Designing a minibinder for an Lrp-family regulator

How can a small protein hold a surface made of both a polar helix and an exposed strand edge? This is the problem posed by a site on a DNA-binding transcriptional regulator of the Lrp family, from the Terrabacteria group. Charges, greasy side chains and backbone hydrogen-bonding groups lie close together, and each can repay the loss of water only with a suitable partner.

Target sequence, possibly a single domain: MREILELLEKDSTLGHDTLATMTGRSVAEVTAQVEEWERAGVIRRYKAVVDWEKVDGDSGEVTAFIDVAVTPARGVGFDDVAERIARFDEVLSCYLVSGGHDLRCTVVGPNIRAVSDFVSRKLSTIDRVQATATHFVLKTHKRDGDSFSDPEPDHRLPVTP

Starting binder: NFAEAYSEAIDIAEEYYEEAQKNDPDAPEATLQFDFKSDNEMTLKLKIGDKEITFDVTDDEEQ

Modelled complex:
Amino acid sequence: MREILELLEKDSTLGHDTLATMTGRSVAEVTAQVEEWERAGVIRRYKAVVDWEKVDGDSGEVTAFIDVAVTPARGVGFDDVAERIARFDEVLSCYLVSGGHDLRCTVVGPNIRAVSDFVSRKLSTIDRVQATATHFVLKTHKRDGDSFSDPEPDHRLPVTP
Amino acid sequence: NFAEAYSEAIDIAEEYYEEAQKNDPDAPEATLQFDFKSDNEMTLKLKIGDKEITFDVTDDEEQ
């Protein structure tokens, strides 16, 4: 059944009848399993992968990676700080990471000033946030397994002189 | 003061970002770091490629 999740993760538009054929199962079995995964929260939601640069061009939003150093507290891990950061709508991701910083977040805003203001005015209000480092995203080539580069020419395509 | 140092660092970062987005594959990376040393003292560090500008900022004029 794991194979069904892998297929859906690559193309969520696959119908249950197609999934059943591809995995050698009945449609009823596939439907019941997918519905159970949705109920149990194994499948969180479905969404489109959108290339916002093609929609908005140069006037699109700015994305930044923010590394956050957190002051340790006895008996309290980093989850409390991470959850507070994750509540901000500007935050697209927030991870507990190994290395020199404790949390790594992705933040979006309409411009560089808005992202910098988020750090200085919202992140700075969180107890235990000691320091941050912001790295602005200049170009997204690939994100979460999705490519945003135009495909290279392929001479095996039926484009022949 | 803090507002001036902050605004200068942001203005520099915006200028760099706009230049980099003109499809220069060798454009220098920009990072902006905040170090909250105390309730009334902060350090801003702007790195553009190999260049680094540091501002020591207090948000208070003594008193």

All structures and binding outcomes here are computed predictions, not measurements.

The 63-residue binder lays its first helix against the target's helix and pairs its first strand with the target's strand. Every edit is to the binder, and residues numbered above 100 belong to the target. Each design is compared with the parent, the best design so far.

1. Q: What does Y6W do in the first helix?

A: It is predicted to be damaging, and the parent stays. Tyr6 hydrogen-bonds to the target's Asp117 and Ser120 and to the backbone of Ser116 and Asp117. With tryptophan, no reliable bound arrangement emerges. The larger ring, lacking a hydroxyl, probably cannot serve this polar cluster.

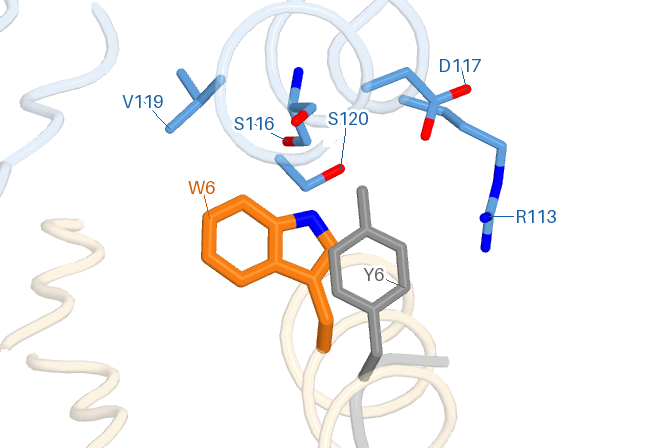
Y6W near the target's Ser116, Asp117 and Ser120, with the old side chain gray, the new one orange and target residues blue. Here and below, any dashes link polar atoms that lie close in one sampled model; a bond that most other predictions lack is treated as absent in the text.

2. Q: How does A3E, near the start of that helix, fare?

A: This design is predicted to bind better and becomes the parent. Ala3 has no lasting contact with the target, whereas glutamate reaches Arg121 and forms a salt bridge. That added charge pair is the likely gain.

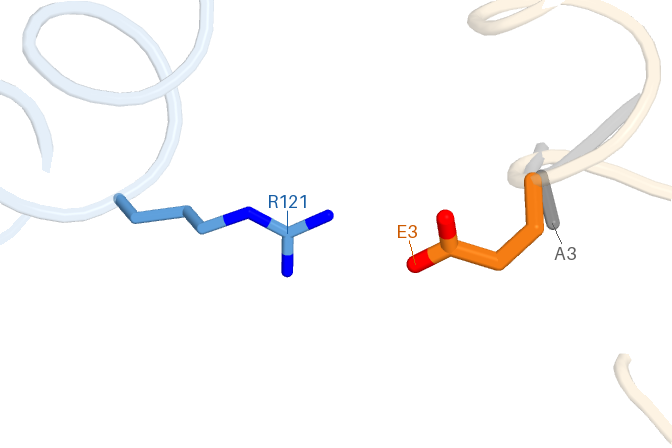
A3E beside the target's Arg121.

3. Q: What follows from I10M in the helix together with F34M in the first strand?

A: The pair is predicted to be advantageous and is carried forward. Met10 lies against the target's Arg113 and Ser116, as isoleucine does. Met34 keeps phenylalanine's contacts with Val119 and Ser120 and its backbone bond to Thr132, and adds Ser116. Flexible nonpolar chains may settle more snugly here, though neither edit can be credited alone.

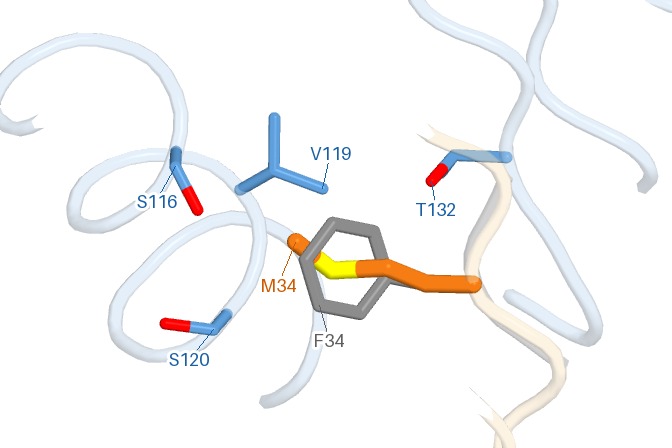
F34M among the target's Ser116, Val119, Ser120 and Thr132.

4. Q: Would methionine suit position 3, as E3M?

A: The result is a much poorer predicted binder and is set aside. Methionine has glutamate's reach but no charge to pair with the target's Arg121, and the complex cannot be modelled with confidence. With the alanine result, this suggests that charge matters here more than length.

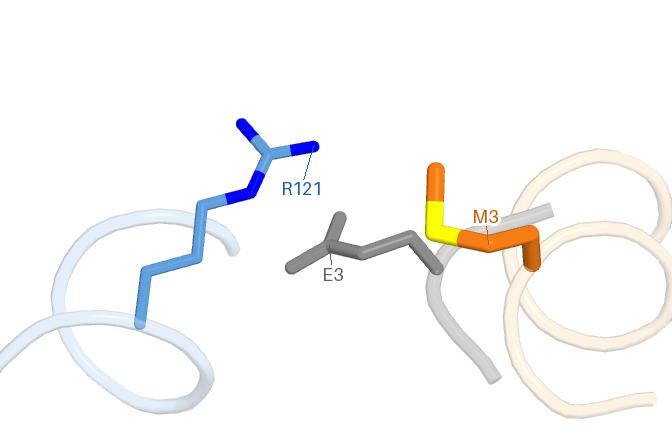
M3 from the E3M variant, laid onto the parent's pose near the target's Arg121.

5. Q: And M10G, in the middle of the helix?

A: It is expected to hurt badly, so Met10 stays. Glycine has no side chain to rest on the target's Arg113 and Ser116, and it tends to loosen helices. Either effect could explain why no dependable pose is found.

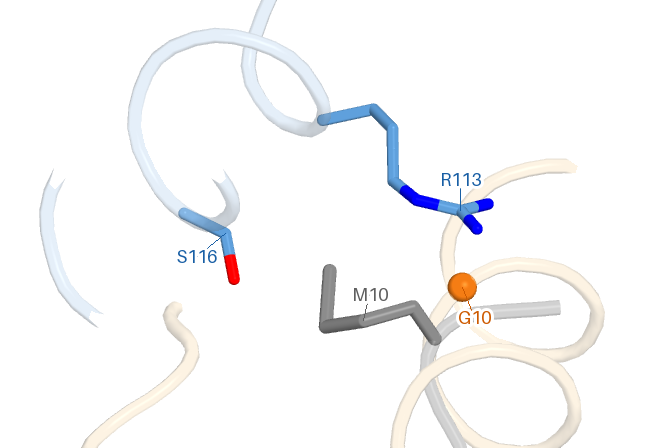
M10G laid onto the parent's pose near the target's Arg113 and Ser116.

6. Q: What happens with F36H, farther along the first strand?

A: The design is predicted to bind worse and is dropped. Phe36 sits against the target's Ser124, Val129, Gln130 and Ala131, with a backbone bond to Gln130. With histidine the binder shifts: residue 36 meets Val119 and Ser120 and bonds to Thr132, while Glu3 loses Arg121. A smaller, more polar ring apparently holds the strand in register less well.

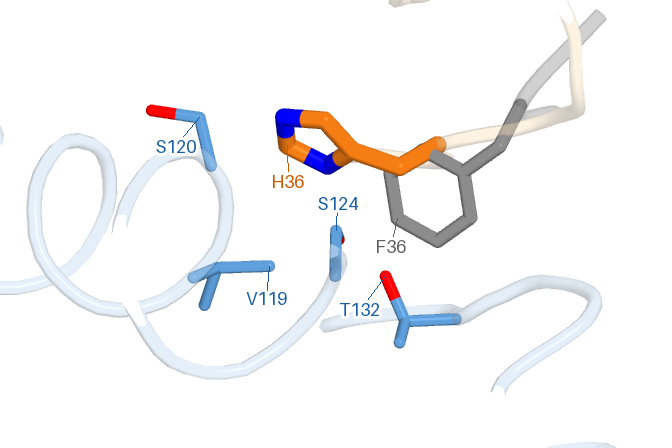
F36H near the target's Val119, Ser120, Ser124 and Thr132, with the parent laid onto the new pose.

7. Q: How do S7N in the helix and D35P in the first strand fare together?

A: They are predicted to be severely damaging, and neither is kept. In the parent, Ser7 hydrogen-bonds to the target's Arg113, and Asp35 only grazes Gln130 and Ala131. The variant has no trustworthy pose. Proline could distort the pairing strand, but this design alone cannot separate the edits.

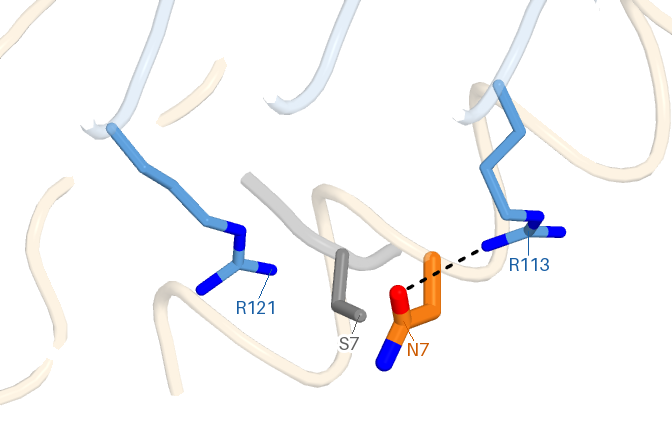
S7N near the target's Arg113 and Arg121.

8. Q: What about M10F with the loop edit E29P?

A: Predicted binding is far worse, and the parent stands. Met10 fits against the target's Arg113 and Ser116, while Glu29 just brushes Leu138. The variant's placement is uncertain. A rigid ring might crowd the target's helix, or proline might misdirect the loop leading into the strand.

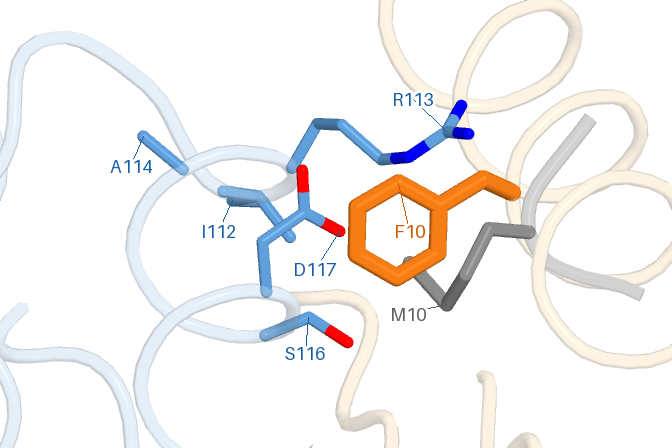
M10F laid onto the parent's pose near the target's Ile112, Arg113, Ser116 and Asp117.

9. Q: What comes of two loop edits, P28T and D39P?

A: They are expected to help, giving a new parent. Pro28 skims the target's Leu138, but neither new residue holds a steady contact in this model. Elsewhere, binder Glu14 regains a contact with Ile112 while Ala27 loses Leu138. The contacts do not explain the gain; altered loop stiffness is one possibility.

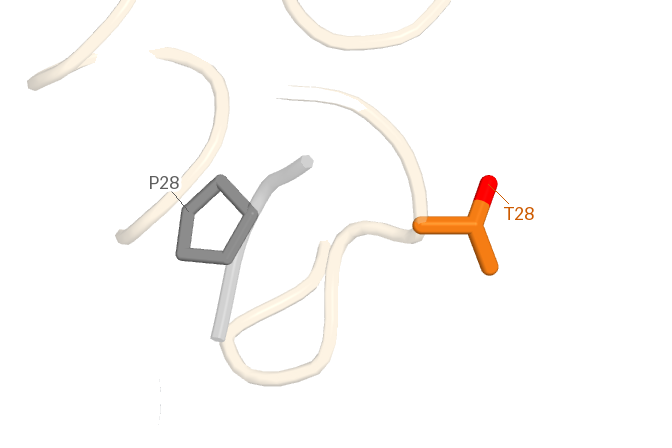
P28T with the parent laid onto the new pose and no target residue close enough to draw.

10. Q: What do A27R in the loop and L32R in the first strand do?

A: They make a far poorer predicted binder, which is discarded. Ala27 hardly meets the target, but Leu32 leans on Phe136 and pairs its backbone with Thr134. No convincing complex forms. Forcing a charge into leucine's greasy surroundings is a plausible cause, although A27R may contribute.

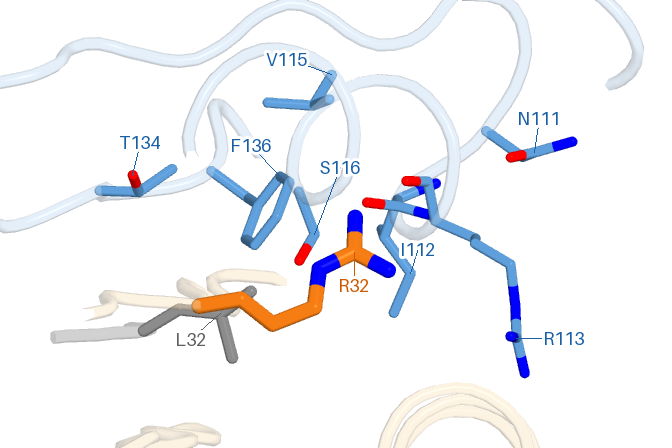
L32R laid onto the parent's pose near the target's Ile112, Thr134 and Phe136.

11. Q: How does the binder take A13N in the helix with M34V in the strand?

A: It is predicted to bind much worse, so both are left behind. Ala13 lies at the fringe of the target's Ile112, and Met34 spans Ser116, Val119 and Ser120. The variant cannot be placed reliably. Valine may be too short, or asparagine too large and polar for alanine's spot.

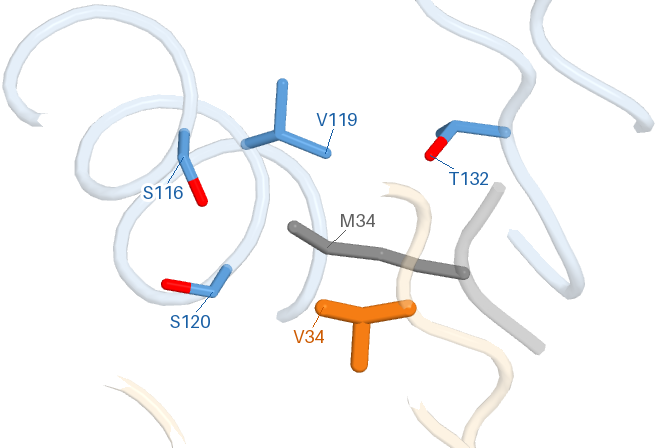
M34V laid onto the parent's pose near the target's Ser116, Val119, Ser120 and Thr132.

12. Q: What about glutamine in both helix and strand, E14Q and M34Q?

A: The combination is expected to hurt greatly and is not kept. Gln14 still touches the target's Ile112 but loses glutamate's salt bridge to Arg113. Gln34 retains Val119 and the backbone bond to Thr132, yet lets go of both serines. Lost charge pairing and looser packing may each play a part.

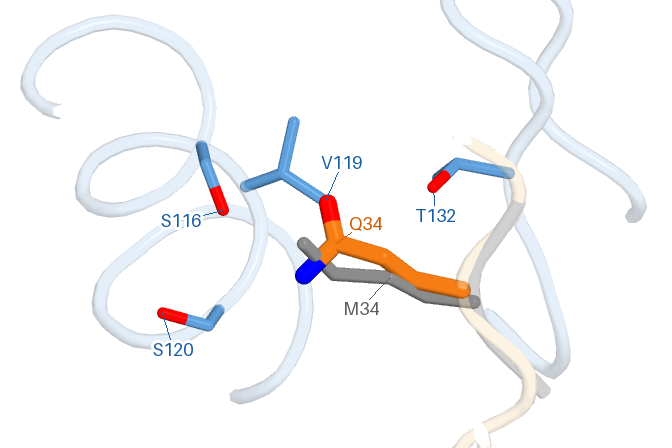
M34Q among the target's Ser116, Val119, Ser120 and Thr132.

13. Q: What does M34K do alone?

A: Lysine is predicted to be strongly damaging, and Met34 remains. Lys34 keeps the target's Val119 and Thr132 and replaces methionine's packing on Ser116 and Ser120 with hydrogen bonds. These probably cannot repay stripping water from a charged amine. More hydrogen bonds need not mean a better interface.

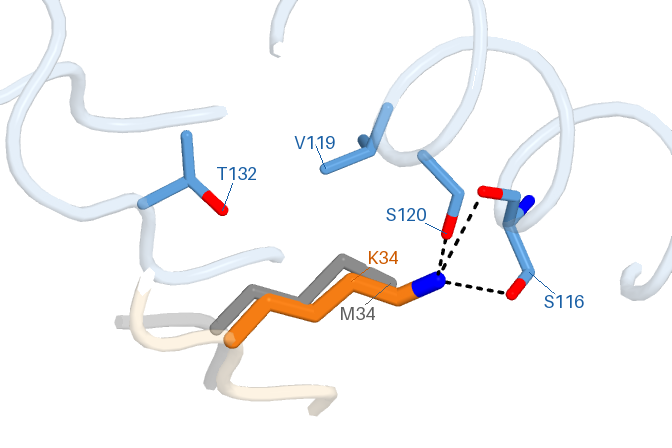
M34K among the target's Ser116, Val119, Ser120 and Thr132.

14. Q: And A13R alone, in the helix?

A: Predicted binding falls sharply, leaving the parent in place. Ala13 scarcely reaches the target's Ile112, yet with arginine no credible pose is found. As the design carrying asparagine here also fares poorly, the position may have little room for anything larger or more polar.

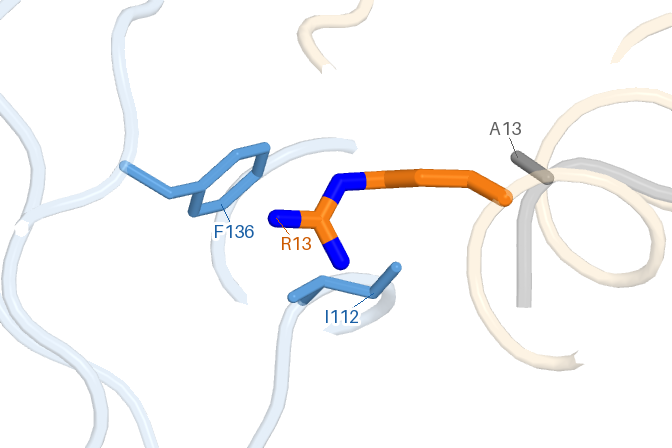
A13R laid onto the parent's pose near the target's Ile112 and Phe136.

15. Q: What does I53L do in the binder's third strand?

A: It yields a better predicted binder, which becomes the parent. Neither isoleucine nor leucine makes steady contact with the target, so the interface offers no explanation. A change in the binder's own packing is conceivable.

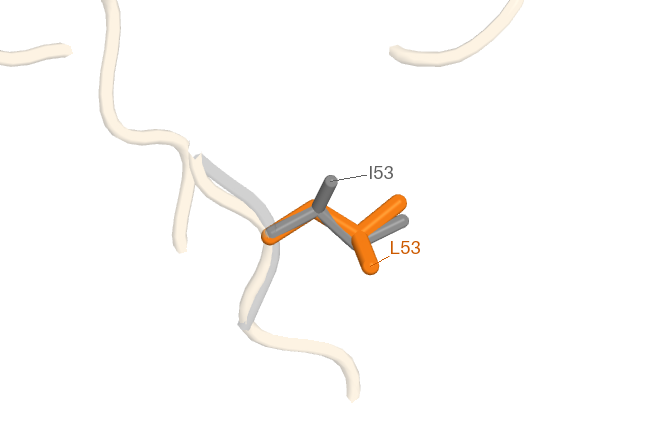
I53L, with no target residue close enough to draw.

16. Q: How does S7N fare with Q33R in the first strand?

A: The pair is predicted to be tolerated, with essentially no change, and the parent is retained. Asn7 keeps serine's hydrogen bond to the target's Arg113 and adds one to Arg121. Arg33 rests on Ala133, as glutamine does. Since asparagine is accommodated here, D35P becomes the likelier cause of the loss in design 7.

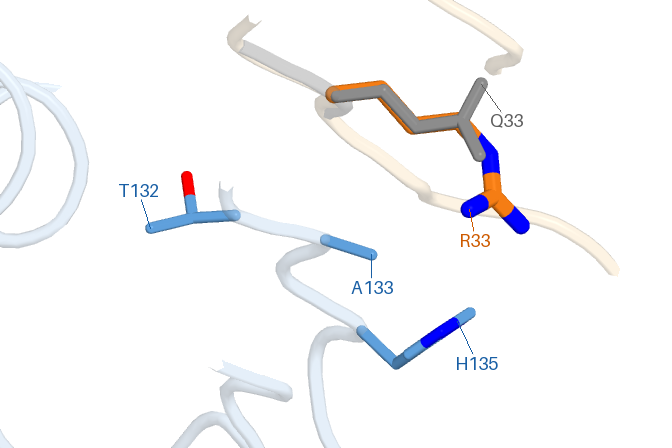
Q33R near the target's Thr132, Ala133 and His135.

The best overall is design 15, which carries A3E, I10M, F34M, P28T, D39P and I53L. It is predicted to bind far better than the starting binder, with a confidently modelled interface.

Final binder: NFEEAYSEAMDIAEEYYEEAQKNDPDATEATLQMDFKSPNEMTLKLKIGDKELTFDVTDDEEQ

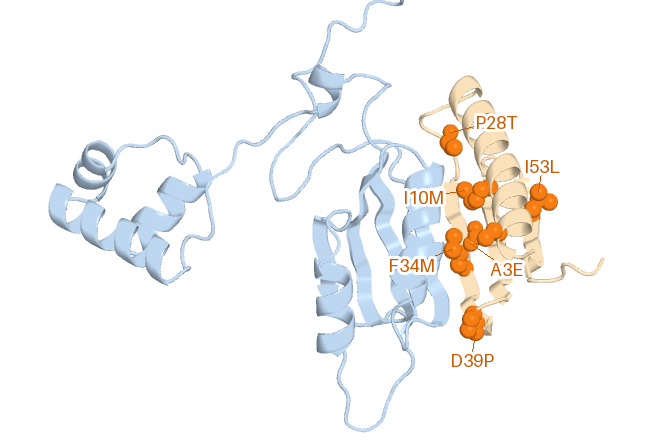
The final complex, with the target pale blue, the binder pale orange and side chains that differ from the start as orange spheres.

What does this target want? Along its helix, the predictions favor acidic partners for the arginines: binder Glu3 for Arg121, and Asp11 and Glu14 for Arg113. They also favor tyrosine at binder position 6 for the serine and aspartate cluster, a medium-sized nonpolar chain at 10, and a small residue at 13.

Along the target's strand, they favor backbone pairing through binder positions 30, 32, 34 and 36, backed by nonpolar side chains: Leu32 against Phe136, Met34 against Val119, and Phe36 against Val129 and Ala131. They disfavor Trp6, Met3, Gly10, Arg13, Lys34 and His36. Proline within the pairing strand and arginine at 32 also look risky, though that evidence comes only from paired edits.